The target is a bacterial protein containing an Activator of Hsp90 ATPase homologue 1/2-like C-terminal domain, with this sequence: MNHANWSAFTKRIPVKSTVEKIYRAWGTQEGLEKWFLRSAVFITTEKKQRERTSFIQKGDTFTWHWHGYSDSVFEKREVISANGKDQIQFTFSGGCLVTVTALPVGDITICELKQENIPSDDNPNTNLYVGCGEGWTFYLANLKSYLEGGLDLRNKDVTITKVINS

The starting binder is this nanobody (VHH): QVQLVESGGGVVQPGRSLRLSCAASGFTLSDYDMGWYRQAPGKQRELVALIDSDDGSTNYADSVKGRFTISRDNSKNTMYLQMNSLKPEDTAVYYCAAILKIEPGFIMFHWGQGTQVTVSS

Structure prediction before any mutation:
């Protein structure tokens, strides 16, 4: 009996944008808040809040909040690497490691996201492979929409519940 | 500040009982699905028991059904795991978790620091 490799997945989305714009969308508080998060505050290793438009650095910690959820629902993790150019790596739920890479291909750029170290979990209500796969698929589509001048796909109307919310 | 603190671990002989507690601060425990997880040396962390925030229904790993009971006391903002008929295979660090579901499918965890349970003859 061999389960499929549920310890990692890779998502790739082509974006009509540049490596620099994709990197900035992931690597700044301001960028993340445009397509992904309600609040993406980063704290430096010197215990100072990073300026909203400054690139994140290795060792920064972050507290993330989503639209449609109170501040008690958050992600608090660490930037493992950020090269200032085309790759960012951070820790994520369940002890996972997420790596985002911007890969130029002709006139477009591929945003590649790999999530690995996913714990084994047979319960569909807590399974990170399935849950994060769905989550990253939606938000990568919204990143594409944002960077290509499209609509923000997130629902921000708190009176509408039990939908894909953000 | 959101915090989960486990207590009640220890060393016991097979067939004995322990009760673990998980005290929550900085949030209301009943607003979240809550769970107990365990991790034996060299193994991945595994689910032991869940309690659903909406209807209070419970779910257990097959290896602990009939022996372990998850419960909560909302007035104390505390979750419990009653562990009866303990076996050497139950030896692990036990973690409580608040489970945060963010549509469309992200699942986030707040973890406690863990409490050691050792079952040995």
């Amino acid at each position: 009996m061999n389960h499929a490799n549920w310890s990692a997945f890779t998502k790739r989305i082509p974006v009509k944008s540049t490596v620099e714009k994709i990197y900035r969308a992931w690597g700044t508080q301001e960028g993340l808040e445009k397509w992904f998060l309600r609040s993406a505050v980063f704290i430096t290793t010197e215990k100072k809040q990073r300026e909203r438009t400054s690139f994140i650095q290795k060792g920064d910690t972050f507290t993330w909040h989503w639209h449609g959820y109170s501040d008690s629902v958050f992600e608090k993790r660490e930037v493992i690497s950020a090269n200032g150019k085309d790759q960012i790596q951070f820790t994520f739920s369940g002890g996972c490691l997420v790596t985002v890479t911007a890969l130029p291909v002709g006139d477009i750029t591929i945003c590649e996201l790999k999530q690995e170290n996913i714990p084994s979990d047979d319960n569909p209500n807590t399974n990170l492979y399935v849950g994060c796969g769905e989550g990253w698929t939606f938000y990568l589509a919204n990143l594409k929409s944002y960077l290509e001048g499209g609509l923000d796909l997130r629902n921000k109307d708190v009176t509408i519940t039990k939908v894909i919310n953000s | 500040q959101v915090q989960l603190v486990e207590s009640g671990g220890g060393v016991v002989q097979p067939g004995r009982s322990l009760r673990l507690s998980c005290a929550a601060s900085g949030f209301t425990l009943s607003d979240y699905d809550m769970g107990w997880y365990r991790q034996a040396p060299g193994k991945q962390r595994e689910l032991v028991a869940l309690i659903d925030s909406d209807d209070g229904s419970t779910n257990y790993a097959d290896s602990v059904k009939g022996r372990f009971t998850i419960s909560r006391d909302n007035s104390k903002n505390t979750m419990y795991l009653q562990m009866n008929s303990l076996k050497p295979e139950d030896t692990a660090v036990y973690y409580c978790a608040a489970i945060l579901k963010i549509e469309p499918g992200f699942i986030m965890f707040h973890w406690g620091q863990g409490t050691q349970v050792t079952v040995s003859s």

Numbering is sequential along each chain, without an antibody scheme. All structures and binding outcomes here are computed, and none is measured.

The nanobody meets the site mainly through CDR3. Its Phe106 sits in a largely aromatic pocket formed by target Phe36, Phe92, Cys132, Gly135, Trp136 and Tyr139. Nearby, the backbones of binder Ile107 and Phe109 hydrogen-bond to Ser93 on a target strand. Other CDR3 residues lie against the target loops around Tyr69, Thr126 and Ile164. Each variant is built on the running best, initially the starting design.

## Variant 1: K101I and I102M

The binder is altered by K101I and I102M, and its predicted grip loosens. In the starting CDR3, Lys101 rests against target Asn125, while Ile102 covers target Trp66, Tyr69 and Val73. The variant has no reliable pose, so its new contacts are unknown and neither substitution can be singled out.

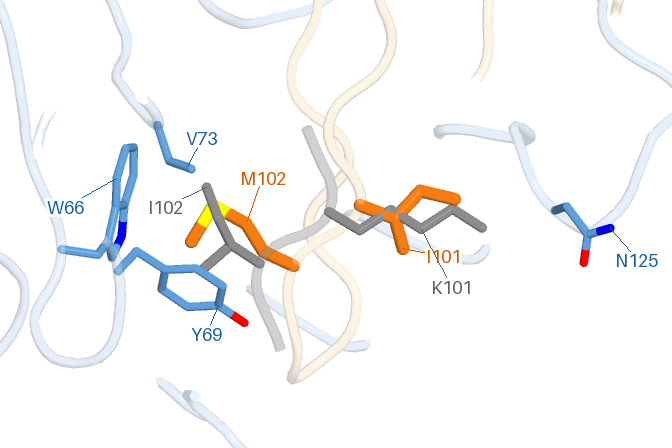
K101I and I102M, with old side chains in gray, new ones in orange, and target Trp66, Tyr69, Val73 and Asn125 in blue. In every panel, a dashed line is a polar contact in that particular model; the discussion ignores those that don't recur across predictions.

## Variant 2: L100D and I102V

For L100D with I102V, the model reports impaired binding. Both original side chains touch target Val73, and the variant cannot be placed with confidence. Aspartate brings a charge to a nonpolar contact and valine is shorter than isoleucine, so poorer coverage of this patch is a plausible cause.

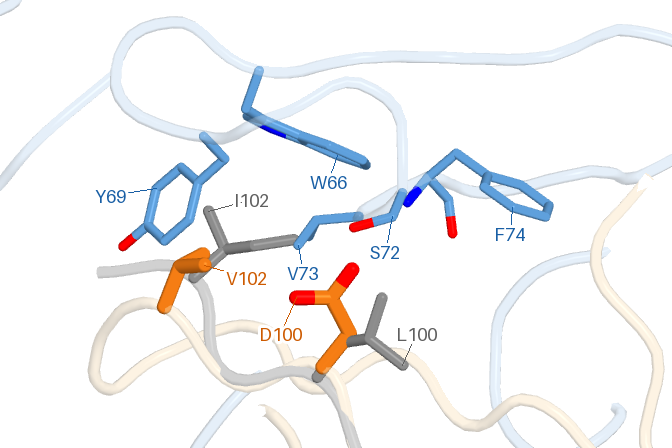
L100D and I102V laid onto the earlier design's pose, beside target Trp66, Tyr69, Val73 and Phe74.

## Variant 3: F27V and I107E

F27V with I107E probably impairs binding, and the predicted loss is large. Binder Phe27, in CDR1, only grazes target Ser72, whereas Ile107 lies against target Thr126 and Leu128. A carboxylate beside that leucine could be costly, although there is no dependable pose to confirm it, and F27V may contribute too.

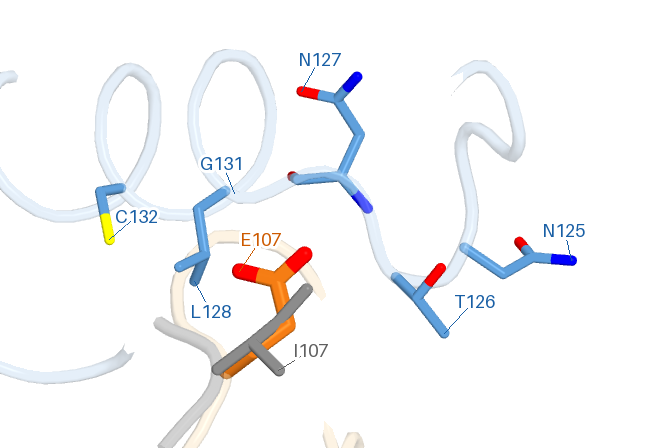
I107E beside target Thr126, Asn127, Leu128 and Cys132.

## Variant 4: Y32E and F106V

Y32E with F106V amounts to a large predicted setback. Binder Tyr32 hydrogen-bonds to target Ser72 and touches Val73, while binder Phe106 fills the aromatic pocket. The new arrangement is uncertain, but valine would presumably leave much of that pocket empty.

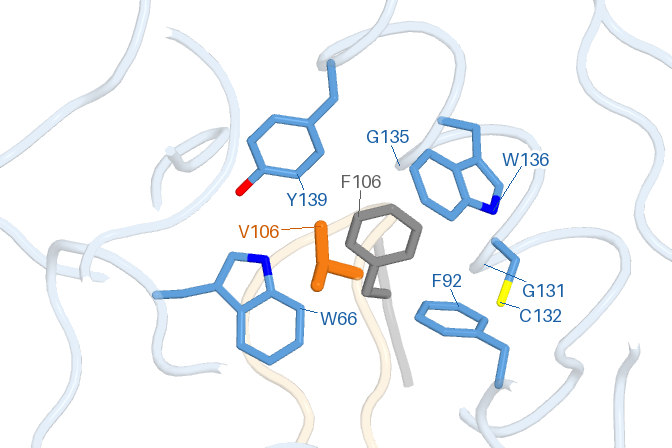
F106V among target Phe92, Cys132, Trp136 and Tyr139.

## Variant 5: P104G and G105P

The variant with P104G and G105P is predicted to perform on par with the running best. Binder Pro104 contacts target Gly135, Phe138 and Ile164, and glycine gives up most of that packing. The new Pro105 may compensate, since it meets target Gly135, Tyr139 and Asn165 and makes a main-chain hydrogen bond with Gly135. The starting design stays in place.

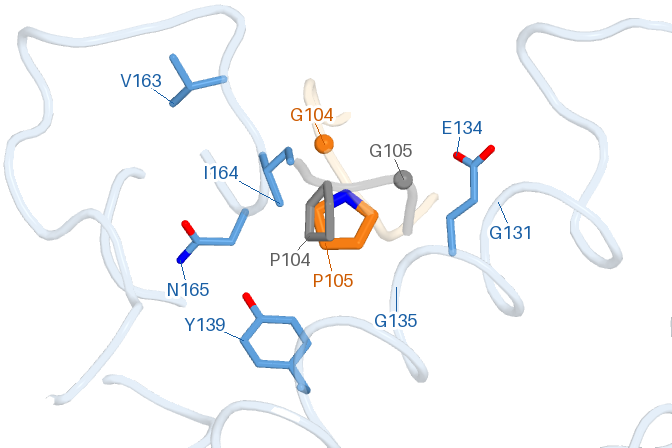
P104G and G105P near target Gly135, Tyr139, Ile164 and Asn165.

## Variant 6: F106N and I107H

After F106N and I107H, modelled binding deteriorates. These substitutions put polar groups in place of the pocket phenylalanine and the isoleucine next to target Thr126 and Leu128. Lost hydrophobic burial is a reasonable guess, though no trustworthy pose emerges.

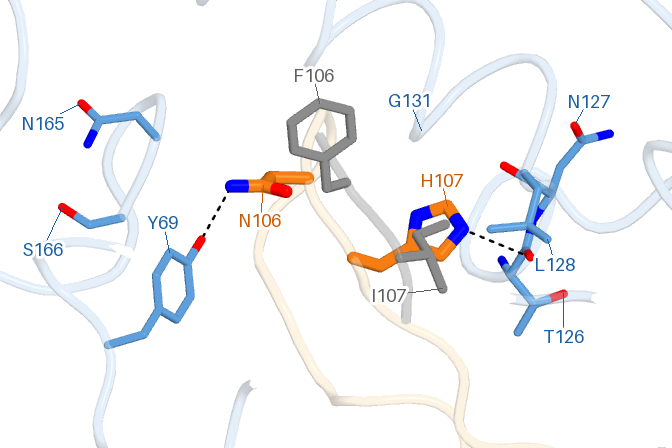
F106N and I107H with target Tyr69, Thr126, Leu128 and Asn165.

## Variant 7: I102L and P104L

With I102L and P104L, the binder's predicted grip tightens. Leu102 keeps target Trp66 and Tyr69 but lets go of Val73. Leu104 retains the proline's contacts with target Phe138 and Ile164, trading Gly135 for Tyr139 and Asn165. In the framework, Tyr37 gains a hydrogen bond to target Asp121, and Leu47 a main-chain bond with target Ser120.

The benefit could come from local packing or from the way the whole nanobody sits. Both substitutions are carried forward.

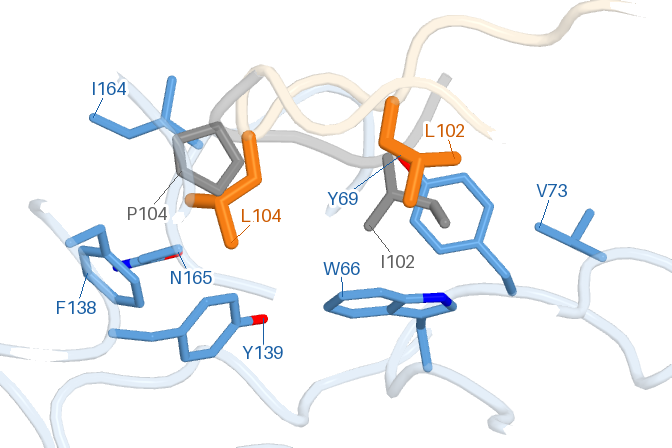
I102L and P104L against target Trp66, Tyr69, Phe138, Tyr139 and Ile164.

## Variant 8: K101T and F106Y

The model returns impaired binding for K101T with F106Y. Binder Thr101 stays against target Asn125, with its hydrogen bond shifting from the backbone of target Pro124 to that of Asn125. Binder Tyr106 touches and hydrogen-bonds to target Trp66 but loses phenylalanine's other pocket contacts, which suggests that the pocket accommodates a hydroxyl poorly.

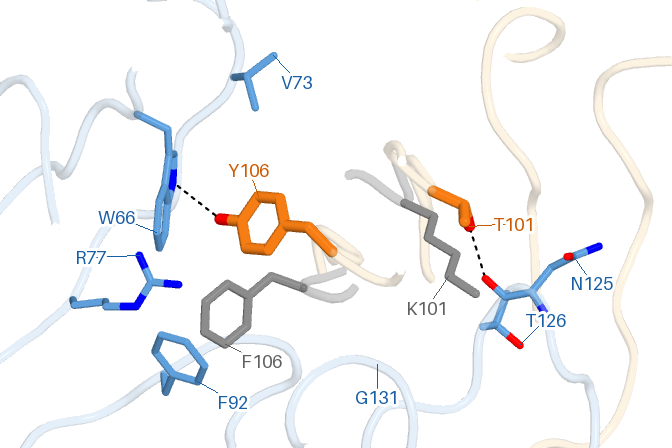
K101T and F106Y with target Trp66, Phe92 and Asn125.

## Variant 9: F106A and M108R

F106A with M108R is expected to impair binding severely. Alanine removes the ring from the pocket, and arginine replaces a methionine lying along target Val73, Phe74 and Glu75. Arginine could in principle pair with that glutamate, but there is no credible pose to show it doing so.

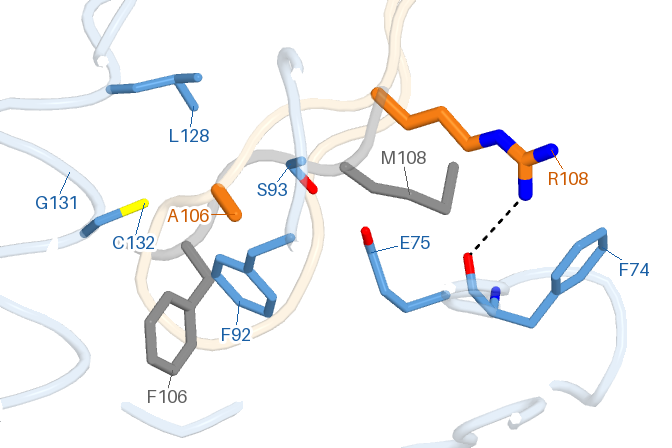
F106A and M108R near target Phe74, Glu75, Phe92 and Cys132.

## Variant 10: G105R and F109L

G105R with F109L comes out as a predicted setback. Where binder Gly105 only skims a target helix, Arg105 forms a salt bridge with its Glu134. Binder Leu109 keeps phenylalanine's contacts with target Ser93, Gly94 and Leu128, adding a backbone hydrogen bond to Arg77. However, binder Leu104 loses its packing against target Phe138, as does binder Lys101 against target Asn125. The salt bridge may not repay that disturbance.

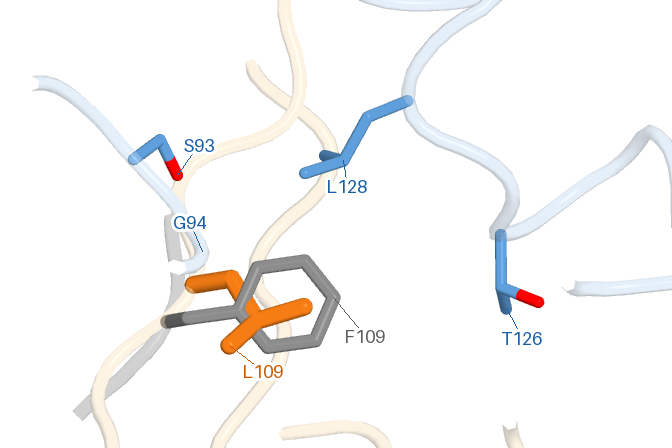
F109L beside target Ser93, Gly94, Thr126 and Leu128.

## Variant 11: L102Y and F106Y

The variant with L102Y and F106Y performs worse than the running best in the model. Binder Tyr102 keeps target Tyr69 but exchanges Trp66 for Val73. Binder Tyr106 hydrogen-bonds to target Glu75 and still touches Trp66 and Phe92, yet loses the helical side of the pocket. Again the hydroxyl seems to find a partner at the expense of burial.

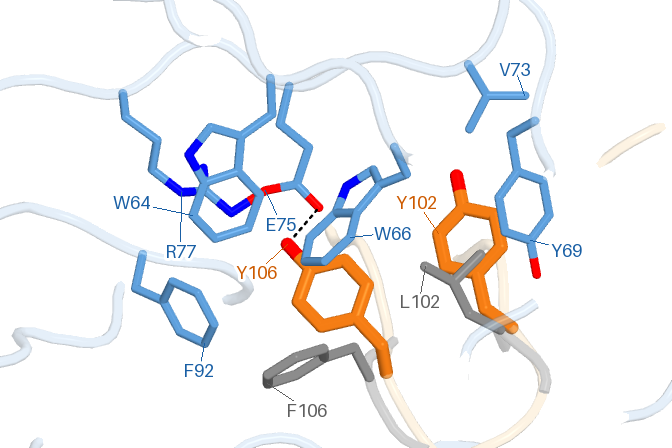
L102Y and F106Y with target Trp66, Tyr69, Val73, Glu75 and Phe92.

## Variant 12: F106K and H110W

Following F106K and H110W, computed binding deteriorates. Binder Trp110 rests on target Phe74, just as histidine does. Binder Lys106 reaches target Trp66 and Tyr139, hydrogen-bonding to the latter, but leaves the rest of the pocket. A flexible, charged chain is probably a poor substitute for a flat nonpolar ring here.

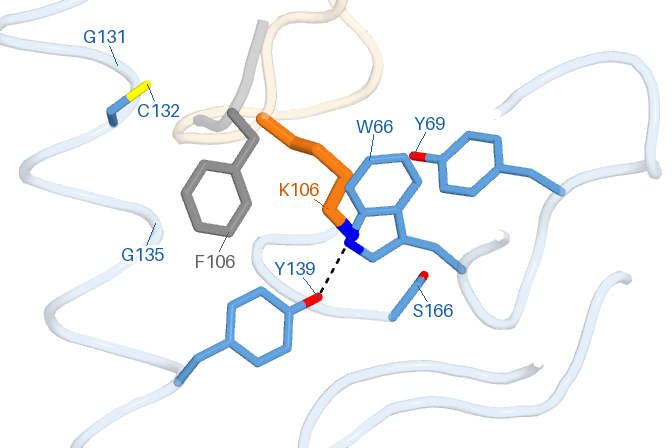
F106K near target Trp66, Cys132, Gly135 and Tyr139.

## Variant 13: L50Y and M108H

Introducing L50Y and M108H loosens the modelled grip. Leu50, in CDR2, contacts target Asn123 and Thr126, and binder Met108 follows the target from Val73 to Glu75. Rigid rings may fit these surfaces less well than aliphatic chains, but the variant's placement is too uncertain to tell.

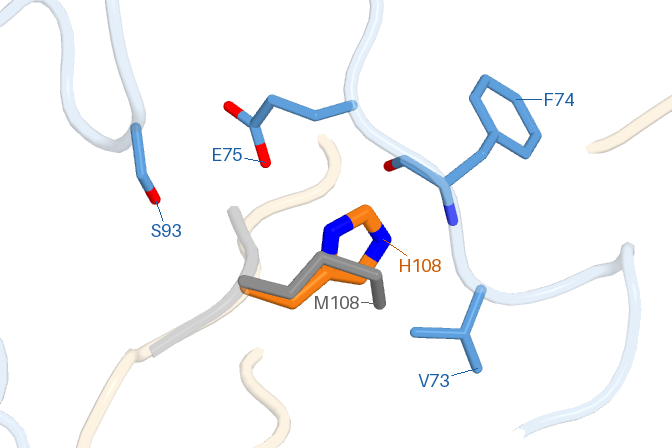
M108H beside target Val73, Phe74, Glu75 and Ser93.

## Variant 14: L102A and G105N

The prediction for L102A with G105N is impaired binding. Binder Ala102 makes no lasting contact, giving up target Trp66 and Tyr69. Binder Asn105 engages target Gly135, Ile164 and Asn165, but its neighbour Leu104 loses target Phe138 and Tyr139. As with Arg105, new contacts at this position come alongside losses next door.

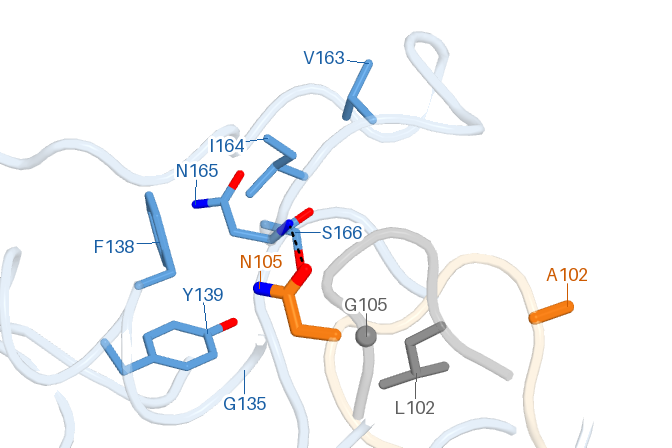
L102A and G105N with target Gly135, Phe138, Tyr139, Ile164 and Asn165.

## Variant 15: L104I and F106P

L104I with F106P probably impairs binding, by a wide margin in the model. The changes affect both the leucine against target Phe138, Tyr139, Ile164 and Asn165 and the ring in the pocket. No convincing pose results. Proline removes the aromatic surface and restricts the backbone, so it may distort CDR3 as well.

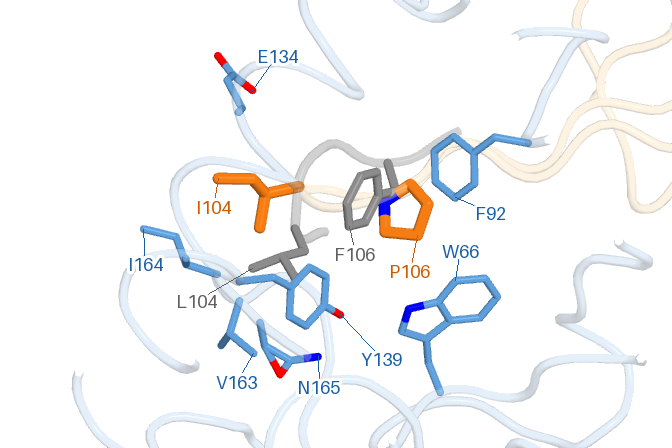
L104I and F106P near target Trp66, Phe92, Tyr139 and Ile164.

## Variant 16: L104S and F109L

L104S with F109L is a predicted improvement. Binder Ser104 exchanges leucine's packing for a main-chain hydrogen bond with target Gly135. Binder Leu109 preserves the contacts with target Ser93, Gly94 and Leu128, and its backbone gains bonds to Arg77 and Gly94. Framework Trp111 also bonds to the backbone of target Gly94.

Better hydrogen bonding may explain the gain. Since F109L also appears in the unfavorable variant 10, its accompanying substitution evidently matters. L104S and F109L both join the running best.

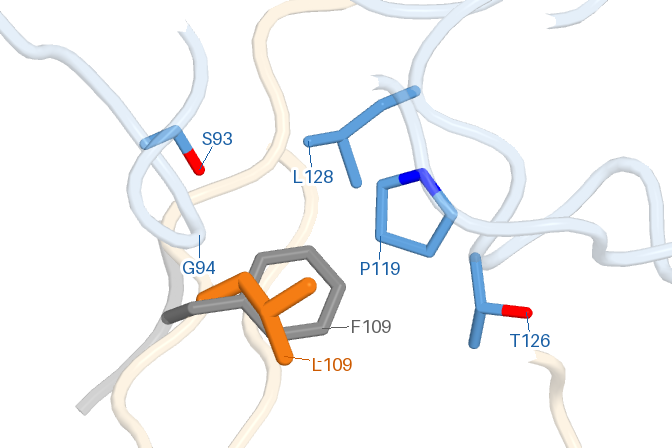
F109L with target Ser93, Gly94, Pro119 and Leu128.

## Variant 17: D33Y and E103Y

The variant with D33Y and E103Y is predicted to perform better than the running best. In CDR1, Asp33 has no persistent contact, whereas Tyr33 lies against target Asn125 and Thr126 and hydrogen-bonds to Asn125. Binder Tyr103 keeps glutamate's backbone bond to target Tyr69 and its packing against Lys162 and Val163. Binder Tyr32 loses a bond to target Ser72.

The new Tyr33 contacts are a tempting explanation, but neither substitution is tested alone. Both are kept.

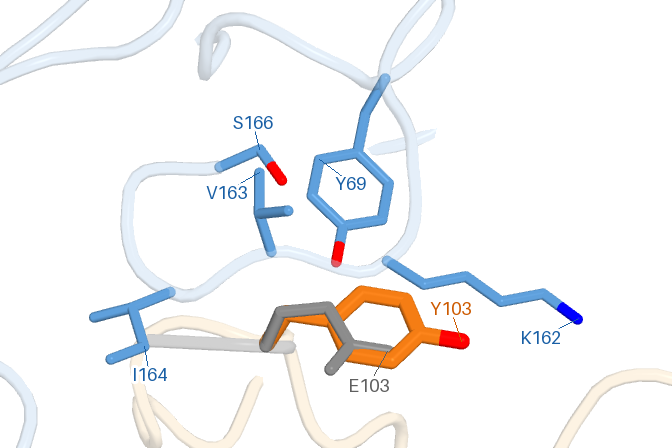
E103Y beside target Tyr69, Lys162, Val163 and Ile164.

## The overall best and what the target favors

Variant 17 is the overall best, with a confidently modelled interface and far better predicted binding than the start. It carries D33Y, I102L, E103Y, P104S and F109L: QVQLVESGGGVVQPGRSLRLSCAASGFTLSDYYMGWYRQAPGKQRELVALIDSDDGSTNYADSVKGRFTISRDNSKNTMYLQMNSLKPEDTAVYYCAAILKLYSGFIMLHWGQGTQVTVSS

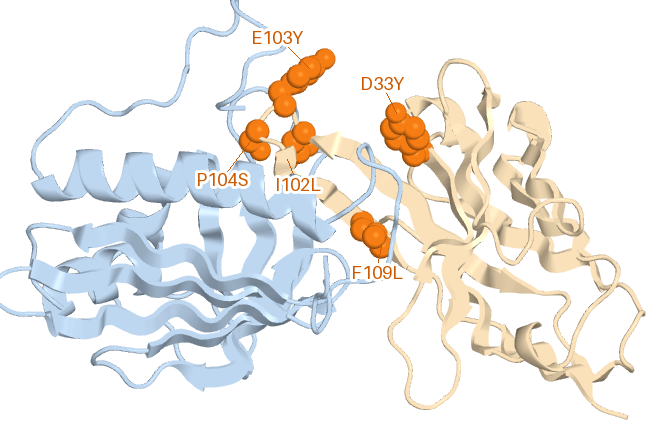
The whole final complex, with the target in pale blue, the binder in pale orange and side chains that differ from the start as orange spheres.

The predictions favor phenylalanine at binder position 106, seated in the aromatic pocket. Every variant replacing it fares worse, even with tyrosine, although each also carries another substitution. Around it, they favor nonpolar side chains: Leu100 on target Val73, Leu102 on target Trp66 and Tyr69, Ile107 and Leu109 on target Leu128, and Met108 along target Val73 to Glu75.

Backbone hydrogen bonds from binder positions 103, 104, 107 and 109 tie CDR3 to the site, and position 104 can be as small as serine. The preferred design also has tyrosines at 33 and 103, with Leu50 and Lys101 against the target loop around Asn125 and framework Tyr37, Arg45 and Leu47 holding the stretch from target Pro119 to Asp121.

The same predictions argue against small, polar or charged replacements at 106, new charges at 100, 107 or 108, and shortening the side chain at 102. They also discourage arginine or asparagine at 105, where added contacts coincide with lost packing elsewhere in CDR3.